# Mutating a minibinder against a transposase IS200-like domain-containing protein

The target is a transposase IS200-like domain-containing protein from unclassified Candidatus Omnitrophota.

Target sequence: MPRQARQLVDGGYYHIITRGIDRRRLFRYFKDYQFFLEVITKYLSKFKVAILHYCLMSNHVHLLVKVERKDDLPKFMQGILQVYASYFRKKYKSVGFVFQNRYKSRLIDNDNYLIECGRYIERNPLRENIITDLSTYRWSSFLFYAESNKDGIIKNANPLYLELAQTEKQRQEHYRDYVCISRPYEDIIDKALRIN

Starting binder sequence: QDLTMDDFFEMLIAIFERAENSSRRSRSSRRLLRELRRLERDAKRRFGRRARSAEERGLYYALLFAFHVFEDFLERQ

Folding the sequences together gives this model.
């Protein structure tokens, strides 16, 4: 029997990746990124899903989410992707699929690396050489954690962020240091996540 | 033996490269998955306890995340 996707669990944390078909750009202009985030916000009010981290890249999206009810995850994602795909096809007069294989999800089953997954997500623009300073990328959750910028997306912080220090200012300082330090072997993780 | 976290990352890379080079991916993937899980248990035994510097803690979380990602990759083969 082929391995069934890991059974969805109530209260689970998921690393989600979705990308454009044939590496197509999903976002071409500022308003495209903005609309995707607005669609996310609308669907957050419909489902028991919380965004902990996000990064919108020009041709793919990373999310780290907590899902209270397991059946909400596919509905939440299908809703967002269908609305954005309809917008994209209308705006760019495109035919056919916008997203490749909907999305991929990976259960994060150990909270010891929940914050590391968030770090990995937010560092994507650095690894892709789009920016040299994380604070300049407006389409990720880095500014929420590192600079207290309220973005309307994140309502509850990553629980391991809350454990970094006693005060918010100290948590921000520790988080900036944690995310900004380069690590060896990040490219290997990129390969493993992309090969499927 | 005094293995470092860098040694474990190198062993992870070796497993990944063997998975990429295998002509019989699903059978090779199950064997490599068992090997990966043994490495993960050993890493947790060696590094999962005691006080750590912020840098060591961060590198340990990176190692755990890498194990998680590679296990998922092999399981989906």
């Amino acid at each position: 029997m082929p391995r069934q996707a890991r059974q969805l669990v109530d209260g689970g944390y998921y690393h989600i990746i979705t990308r454009g078909i044939d590496r197509r750009r999903l976002f071409r202009y500022f308003k495209d990124y903005q609309f995707f985030l607005e669609v996310i916000t609308k669907y957050l009010s419909k489902f028991k899903v919380a965004i902990l981290h996000y990064c919108l890249m020009s041709n793919h999206v990373h999310l780290l989410v907590k899902v209270e009810r397991k059946d909400d995850l596919p509905k939440f994602m299908q809703g967002i992707l269908q609305v954005y795909a309809s917008y994209f096809r209308k705006k760019y007069k495109s035919v056919g699929f916008v997203f490749q294989n909907r999305y991929k999800s990976r259960l994060i089953d150990n909270d010891n690396y929940l914050i590391e997954c968030g770090r990995y997500i937010e560092r994507n623009p650095l690894r892709e050489n789009i920016i040299t300073d994380l604070s300049t990328y407006r389409w990720s959750s880095f500014l929420f954690y590192a600079e207290s910028n309220k973005d309307g997306i994140i309502k509850n912080a990553n629980p391991l962020y809350l454990e970094l220090a006693q005060t918010e200012k100290q948590r921000q300082e520790h988080y900036r240091d944690y995310v900004c330090i380069s690590r060896p072997y990040e490219d290997i993780i990129d390969k493993a996540l992309r090969i499927n | 033996q005094d293995l470092t976290m860098d040694d474990f990352f190198e062993m992870l890379i070796a497993i990944f490269e063997r998975a990429e080079n295998s002509s019989r991916r699903s059978r090779s993937s199950r064997r490599l998955l068992r090997e990966l899980r043994r490495l993960e248990r050993d890493a947790k035994r060696r590094f999962g306890r005691r006080a750590r510097s912020a840098e060591e803690r961060g590198l340990y979380y990176a190692l755990l995340f890498a194990f998680h990602v590679f296990e998922d990759f092999l399981e989906r083969q």

All structures and binding effects described here come from computation, not from experiment.

## Helix 1 near the target's Tyr185

With the starting binder as the reference, what comes of tyrosine in place of its Glu10, which only grazes the target's Tyr185?

Result: The mutation is predicted to be neutral, and the reference stands. The tyrosine finds no lasting partner on the target.

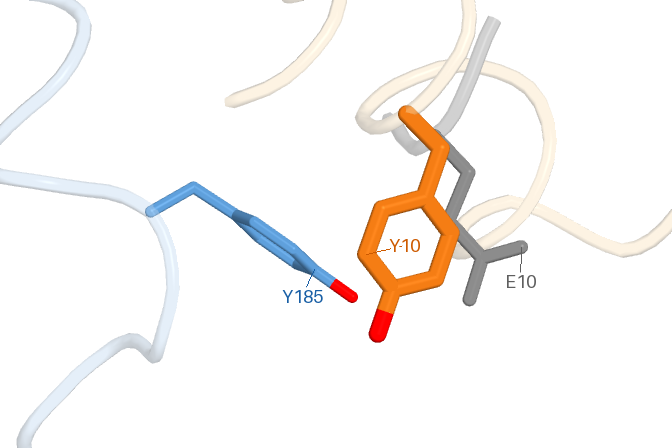
Tyrosine in place of binder Glu10 near Tyr185, with the old side chain gray, the new one orange and target residues blue. Dashes in these pictures mark polar contacts in a single prediction; the description keeps to bonds found in a majority of the models.

The binder's Asp6 also brushes the target's Tyr185. What does glutamate in its place do?

Result: Predicted binding is about the same, so aspartate stays. Glutamate carries the same charge on a longer side chain, yet its contact is just as faint.

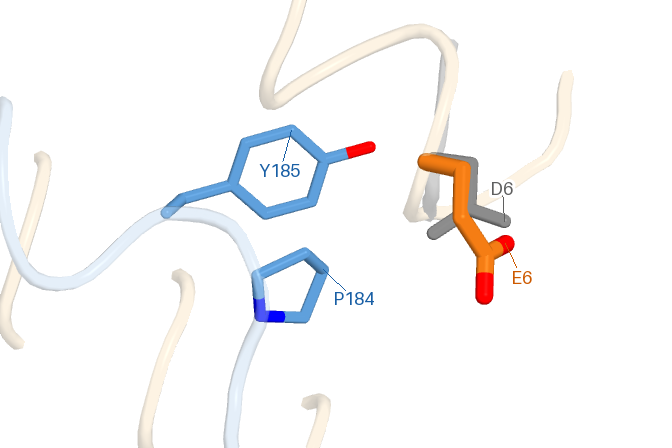
Glutamate in place of binder Asp6, with target Pro184 and Tyr185.

## The hydrophobic contacts of helices 1 and 3

How does a design fare with histidine in place of Phe65 and tryptophan in place of Phe73? The binder's Phe65 nestles against the target's Tyr113, Glu116, Cys117, Tyr120 and Ile189, while Phe73 hardly reaches target Ala192.

Result: The pair is predicted to be deleterious and is dropped. Histidine loses the target's Glu116 and Ile189, and tryptophan still only skims Ala192. A smaller, more polar ring probably suits this largely hydrophobic site less well, though the two mutations cannot be judged separately.

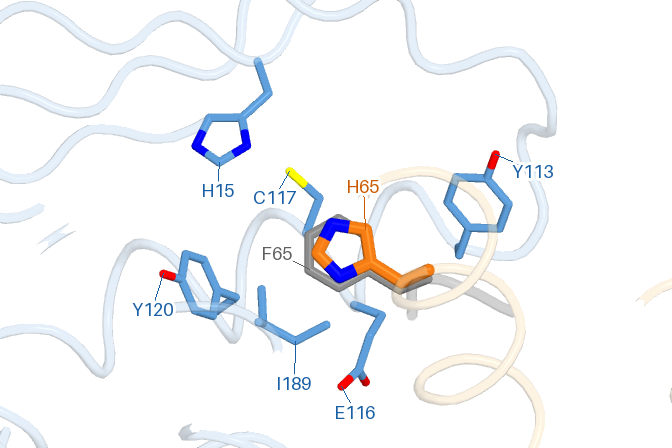
Histidine in place of binder Phe65, with target Tyr113, Glu116, Cys117, Tyr120 and Ile189.

What happens with valine in place of the binder's Phe9, which rests against the target's Tyr185?

Result: Predicted binding is weaker, and phenylalanine is retained. Valine still touches the tyrosine, but a small branched side chain presumably covers less of it than an aromatic ring does.

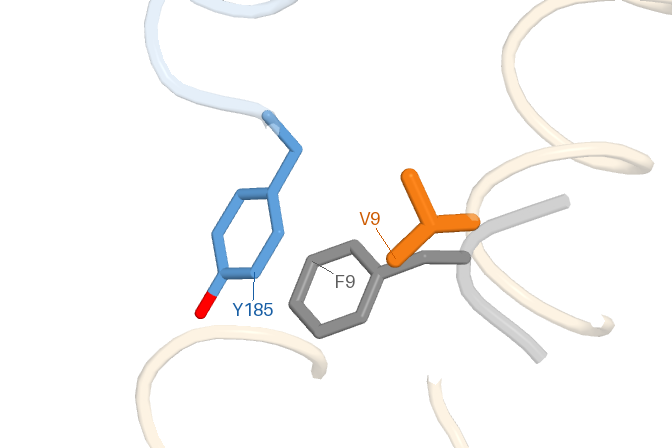
Valine in place of binder Phe9, beside target Tyr185.

The binder's Val69 sits against the target's Ile189, Ala192 and Leu193. What is the effect of leucine in its place?

Result: This mutation is predicted to destabilize the complex and is set aside. Leucine keeps the target's Ile189 and Leu193 but loses Ala192. Both side chains are hydrophobic, so the difference likely lies in shape, with compact valine fitting better.

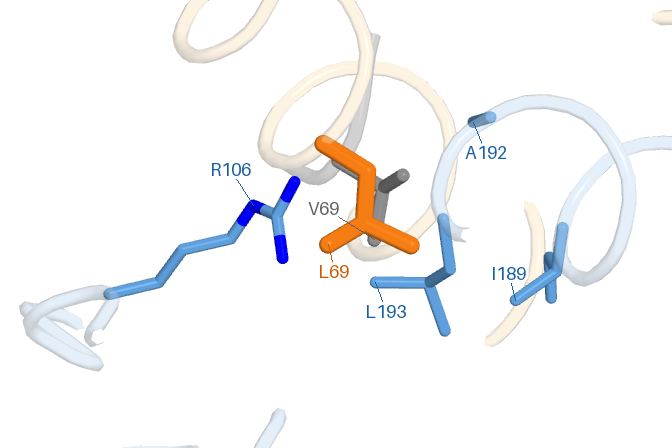
Leucine in place of binder Val69, with target Arg106, Ile189, Ala192 and Leu193.

## The C-terminal end and the middle of helix 3

What about arginine in place of the binder's terminal Gln77, which has no stable contact with the target?

Result: The change is predicted to be tolerated, but it is not adopted. Arginine makes no stable contact either, leaving its charge without a target partner.

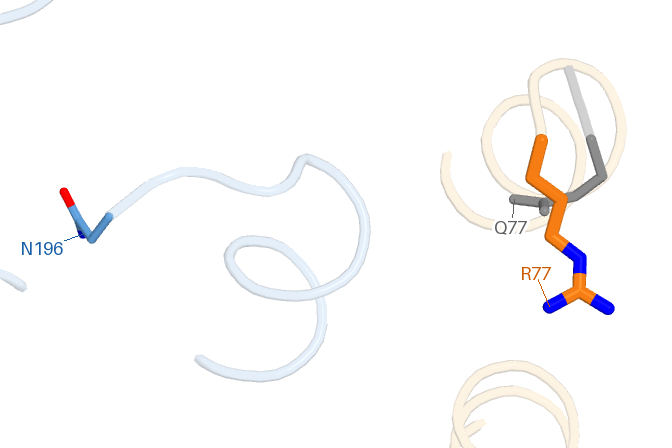
Arginine in place of binder Gln77, near target Asn196.

The binder's His68 hydrogen-bonds to the target's Tyr113 and Leu107 backbone, and lies against Ile108 and Tyr113. How does asparagine in its place compare?

Result: Asparagine is predicted to be beneficial, and this design becomes the reference. It gives up the target's Ile108 but keeps both hydrogen bonds and adds others to Arg106 and Asp109. Binder Tyr61 also settles against target Tyr113. The small amide can donate and accept hydrogen bonds, which plausibly suits this polar patch.

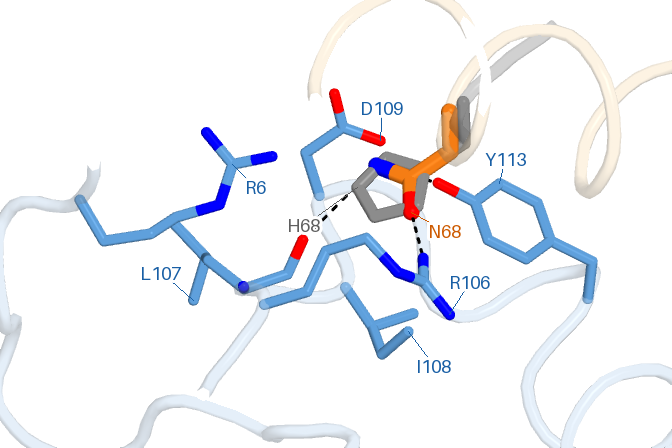
Asparagine in place of binder His68, with target Arg106, Leu107, Ile108, Asp109 and Tyr113.

What follows from tyrosine in place of Phe65 together with leucine in place of Arg76? The binder's Phe65 occupies the site between target Tyr113, Tyr120 and Ile189, and Arg76 hydrogen-bonds to the backbone of target Ser105.

Result: The combination is predicted to be damaging, so neither mutation is kept. Tyrosine gains a hydrogen bond to target Arg106 but loses Ile189, and leucine trades the Ser105 bond for contact with target Arg3. Binder Asn68 also loses its bond to target Leu107. Either mutation could be responsible.

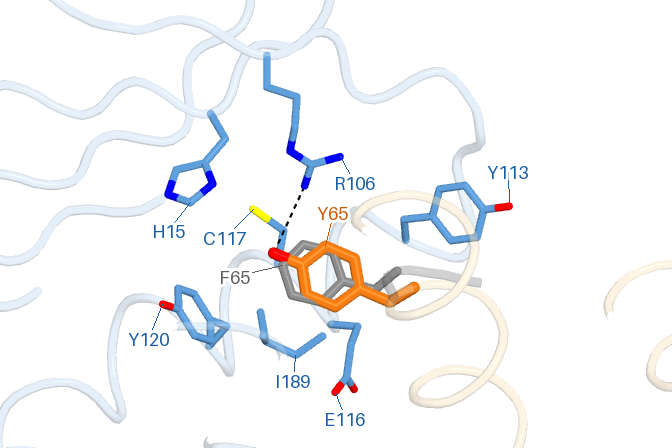
Tyrosine in place of binder Phe65, with target Arg106, Tyr113, Tyr120 and Ile189.

How does the binder respond to glutamate in place of Ala62 and alanine in place of Phe73? Its Ala62 touches the target's Glu116 and Arg183, and Phe73 now leans on target Ala192.

Result: Predicted binding is stronger, and the reference takes on both mutations. Glutamate keeps the old partners while approaching the like charges of target Glu116 and Glu186, and alanine scarcely reaches Ala192. Elsewhere, binder Asp6 hydrogen-bonds to target Tyr185, Ala66 meets target Ile189, and Arg76 forms a backbone hydrogen bond with target Arg3. Attraction to the target's Arg183 may offset the repulsion, but neither mutation can be credited alone.

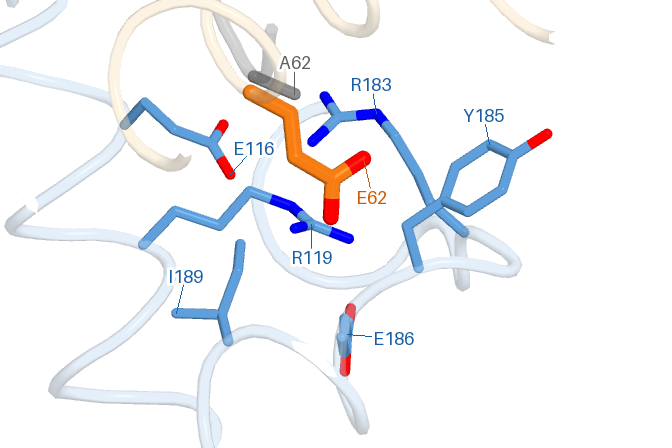
Glutamate in place of binder Ala62, with target Glu116, Arg119, Arg183 and Glu186.

## Around the target's helices

The binder's Glu20 makes only glancing contact with the target's Lys191. What does lysine in its place do?

Result: Reversing the charge is predicted to be neutral, and glutamate remains. The new lysine has no steady target contact, suggesting that the original one contributes little.

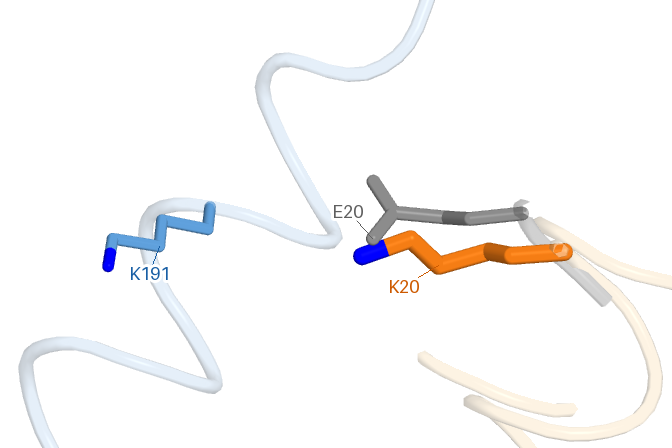
Lysine in place of binder Glu20, near target Lys191.

What comes of glutamine in place of Phe65 with tryptophan in place of Glu75? The binder's Phe65 is still surrounded by target residues including Tyr120 and Ile189, while Glu75 has a salt bridge to target Arg6 and a backbone hydrogen bond with Arg3.

Result: Together they are predicted to destabilize the complex, and both are discarded. Glutamine hydrogen-bonds to the backbone of target Cys117 but loses Tyr120 and Ile189. Tryptophan leaves both arginines for target Gln4. Poorer hydrophobic packing at binder position 65 is a likely cost, although the lost salt bridge may also matter.

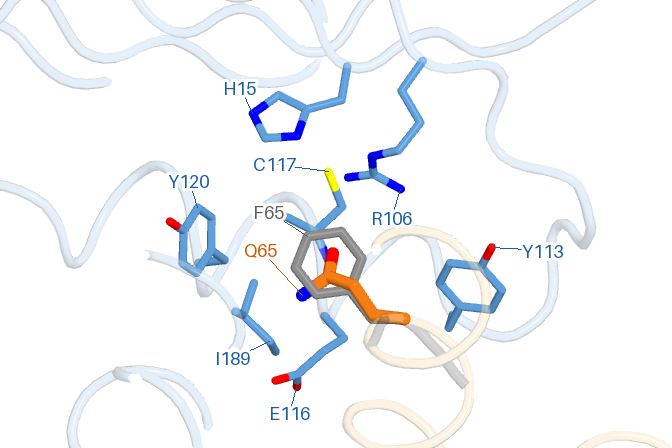
Glutamine in place of binder Phe65, with target Tyr113, Cys117, Tyr120 and Ile189.

What is the effect of threonine in place of the binder's Ile13, which lies against the target's Ile188?

Result: Predicted binding hardly moves, and isoleucine is kept. Threonine has similar branching and still meets the target's Ile188, which may be all this position needs.

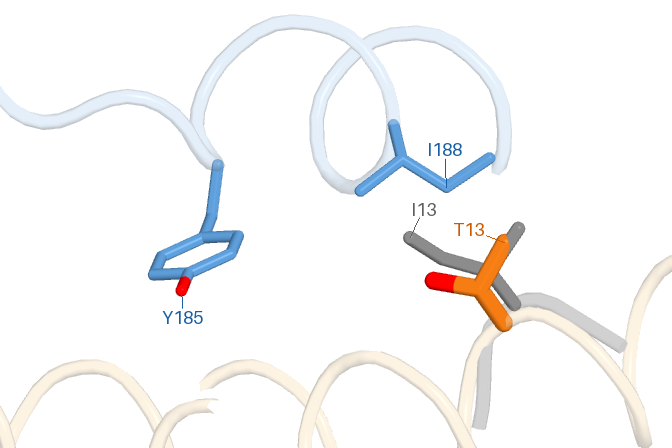
Threonine in place of binder Ile13, with target Tyr185 and Ile188.

The binder's Tyr61 touches the target's Asn112, Tyr113 and Glu116. How does tryptophan in its place fare?

Result: It is predicted to be advantageous, giving a new reference. Tryptophan leaves the target's Glu116, keeps Tyr113, reaches Ile115 and Tyr178, and hydrogen-bonds to the Asn112 backbone. The likely reason is that the larger indole covers more hydrophobic surface while offering an NH to the backbone.

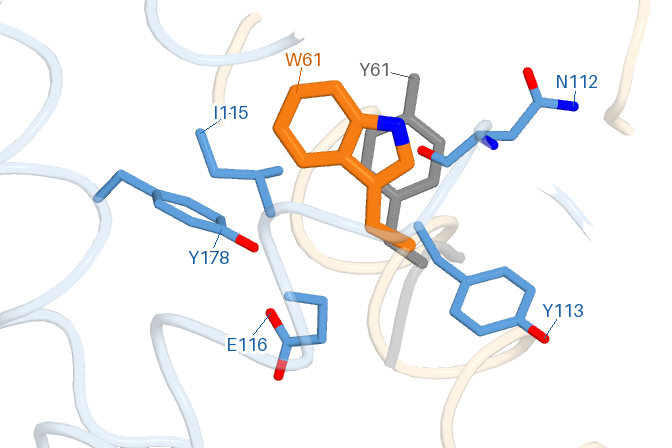
Tryptophan in place of binder Tyr61, with target Asn112, Tyr113, Ile115, Glu116 and Tyr178.

## Helix 2 and the flanks of the interface

What happens with alanine in place of Ser28, a residue in the binder's helix 2 with no persistent target contact?

Result: The mutation is predicted to be neutral and is not carried forward. Alanine is likewise away from the interface.

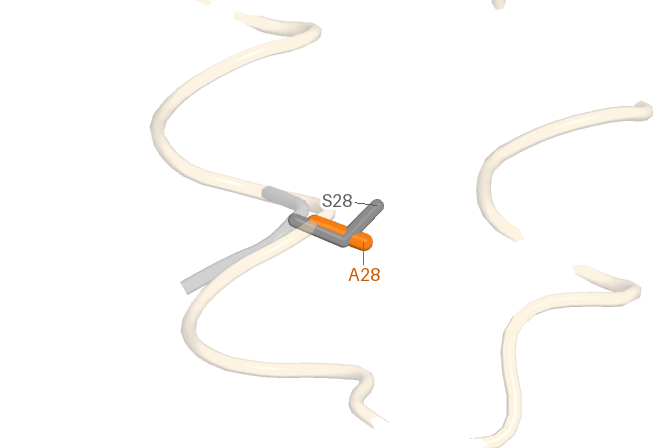
Alanine in place of binder Ser28, with no target residue near enough to draw.

The binder's Ala66 rests on the target's Ile189. What does histidine in its place bring?

Result: Histidine is predicted to be tolerated, with no clear gain, so alanine stays. The ring keeps the target's Ile189, meets Tyr185 and hydrogen-bonds to its backbone. However, binder Val69 loses target Ala192, and a salt bridge seen in this reference between binder Glu20 and target Lys191 disappears. Gains and losses may cancel.

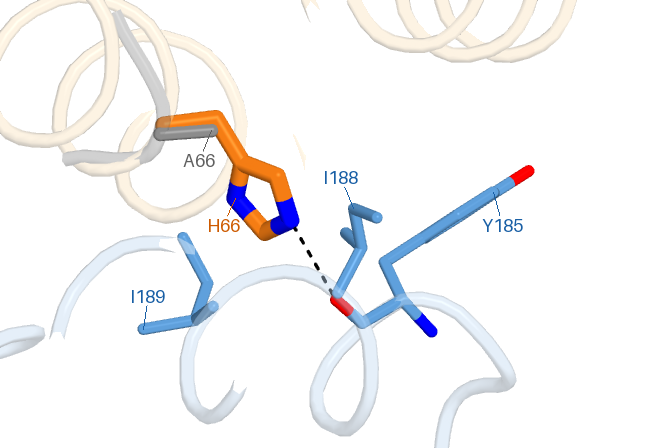
Histidine in place of binder Ala66, with target Tyr185, Ile188 and Ile189.

What about glycine in place of the binder's Glu75, which now only brushes the target's Arg6?

Result: Predicted binding is essentially unchanged, as is the reference. Glycine makes no lasting contact, so the glutamate seems dispensable in this setting.

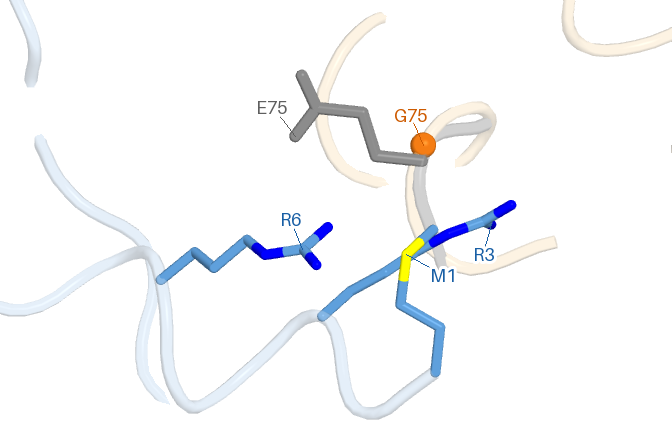
Glycine in place of binder Glu75, with target Met1, Arg3 and Arg6.

The binder's Leu74 has no regular partner on the target. How does isoleucine in its place compare?

Result: The swap is predicted to be neutral, and leucine remains. Isoleucine is similar in size and hydrophobicity, and it too stays clear of the target.

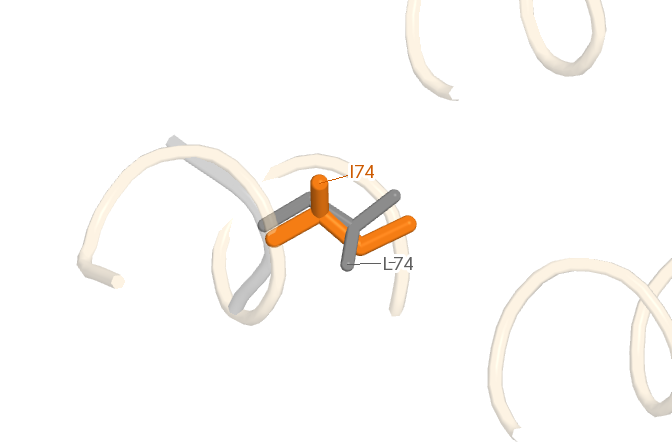
Isoleucine in place of binder Leu74, with no target residue within drawing range.

How does a design do with tyrosine in place of Phe16 and leucine in place of Ala54? The binder's Phe16 lies on the target's Ile188, Ala192 and Ile195, while Ala54 has no steady contact.

Result: The pair is predicted to be tolerated without advantage and is not kept. Leucine reaches the target's His174 and Tyr178, but tyrosine loses Ile195. Binder Leu59 and Phe70 also lose target Tyr185 and Ile189, respectively, perhaps offsetting the added packing.

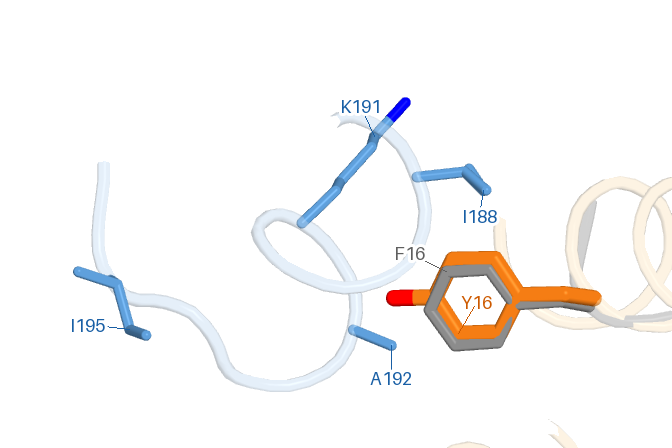
Tyrosine in place of binder Phe16, with target Ile188, Lys191, Ala192 and Ile195.

## The whole interface

The best design carries tryptophan in place of Tyr61, glutamate in place of Ala62, asparagine in place of His68 and alanine in place of Phe73. Its predicted binding is far stronger than the starting binder's, and its interface is modelled with confidence.

Final binder sequence: QDLTMDDFFEMLIAIFERAENSSRRSRSSRRLLRELRRLERDAKRRFGRRARSAEERGLYWELLFAFNVFEDALERQ

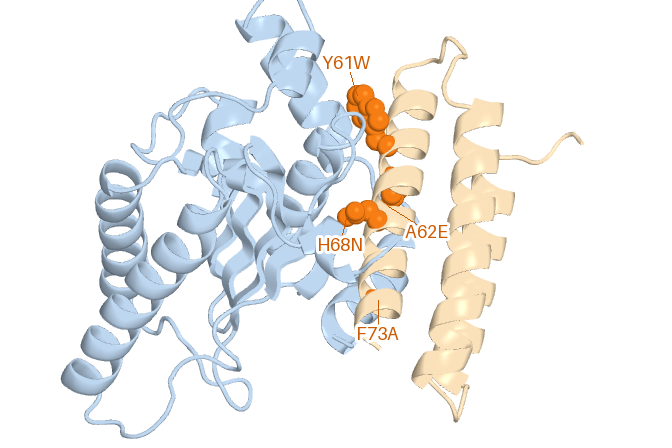
The final complex, with the target pale blue, the binder pale orange and side chains that differ from the start as orange spheres.

The predictions favor a hydrophobic face on binder helix 3. It includes a large indole at 61, reaching the target's Tyr113, Ile115 and Tyr178, phenylalanine at 65 between target Tyr113, Tyr120 and Ile189, and compact valine at 69. On binder helix 1, an aromatic ring at 9 is preferred against target Tyr185. Binder Phe16 and Phe70 add packing on target Ile188 and Ala192, though neither is tested alone.

Among polar contacts, the predictions favor a small amide at binder position 68, bonding to the target's Arg106, Tyr113 and Leu107 backbone. Binder Glu62, which forms a salt bridge with target Arg183 in the final model, is supported only in combination with Ala73.

The predictions argue against valine at binder position 9 and leucine at 69. More polar residues at 65 also look unwise: each loses the target's Ile189 and comes with weaker predicted binding, though always alongside a second mutation. The changes tried at loosely engaged binder positions such as 10, 28, 74 and 77 offer no predicted gain.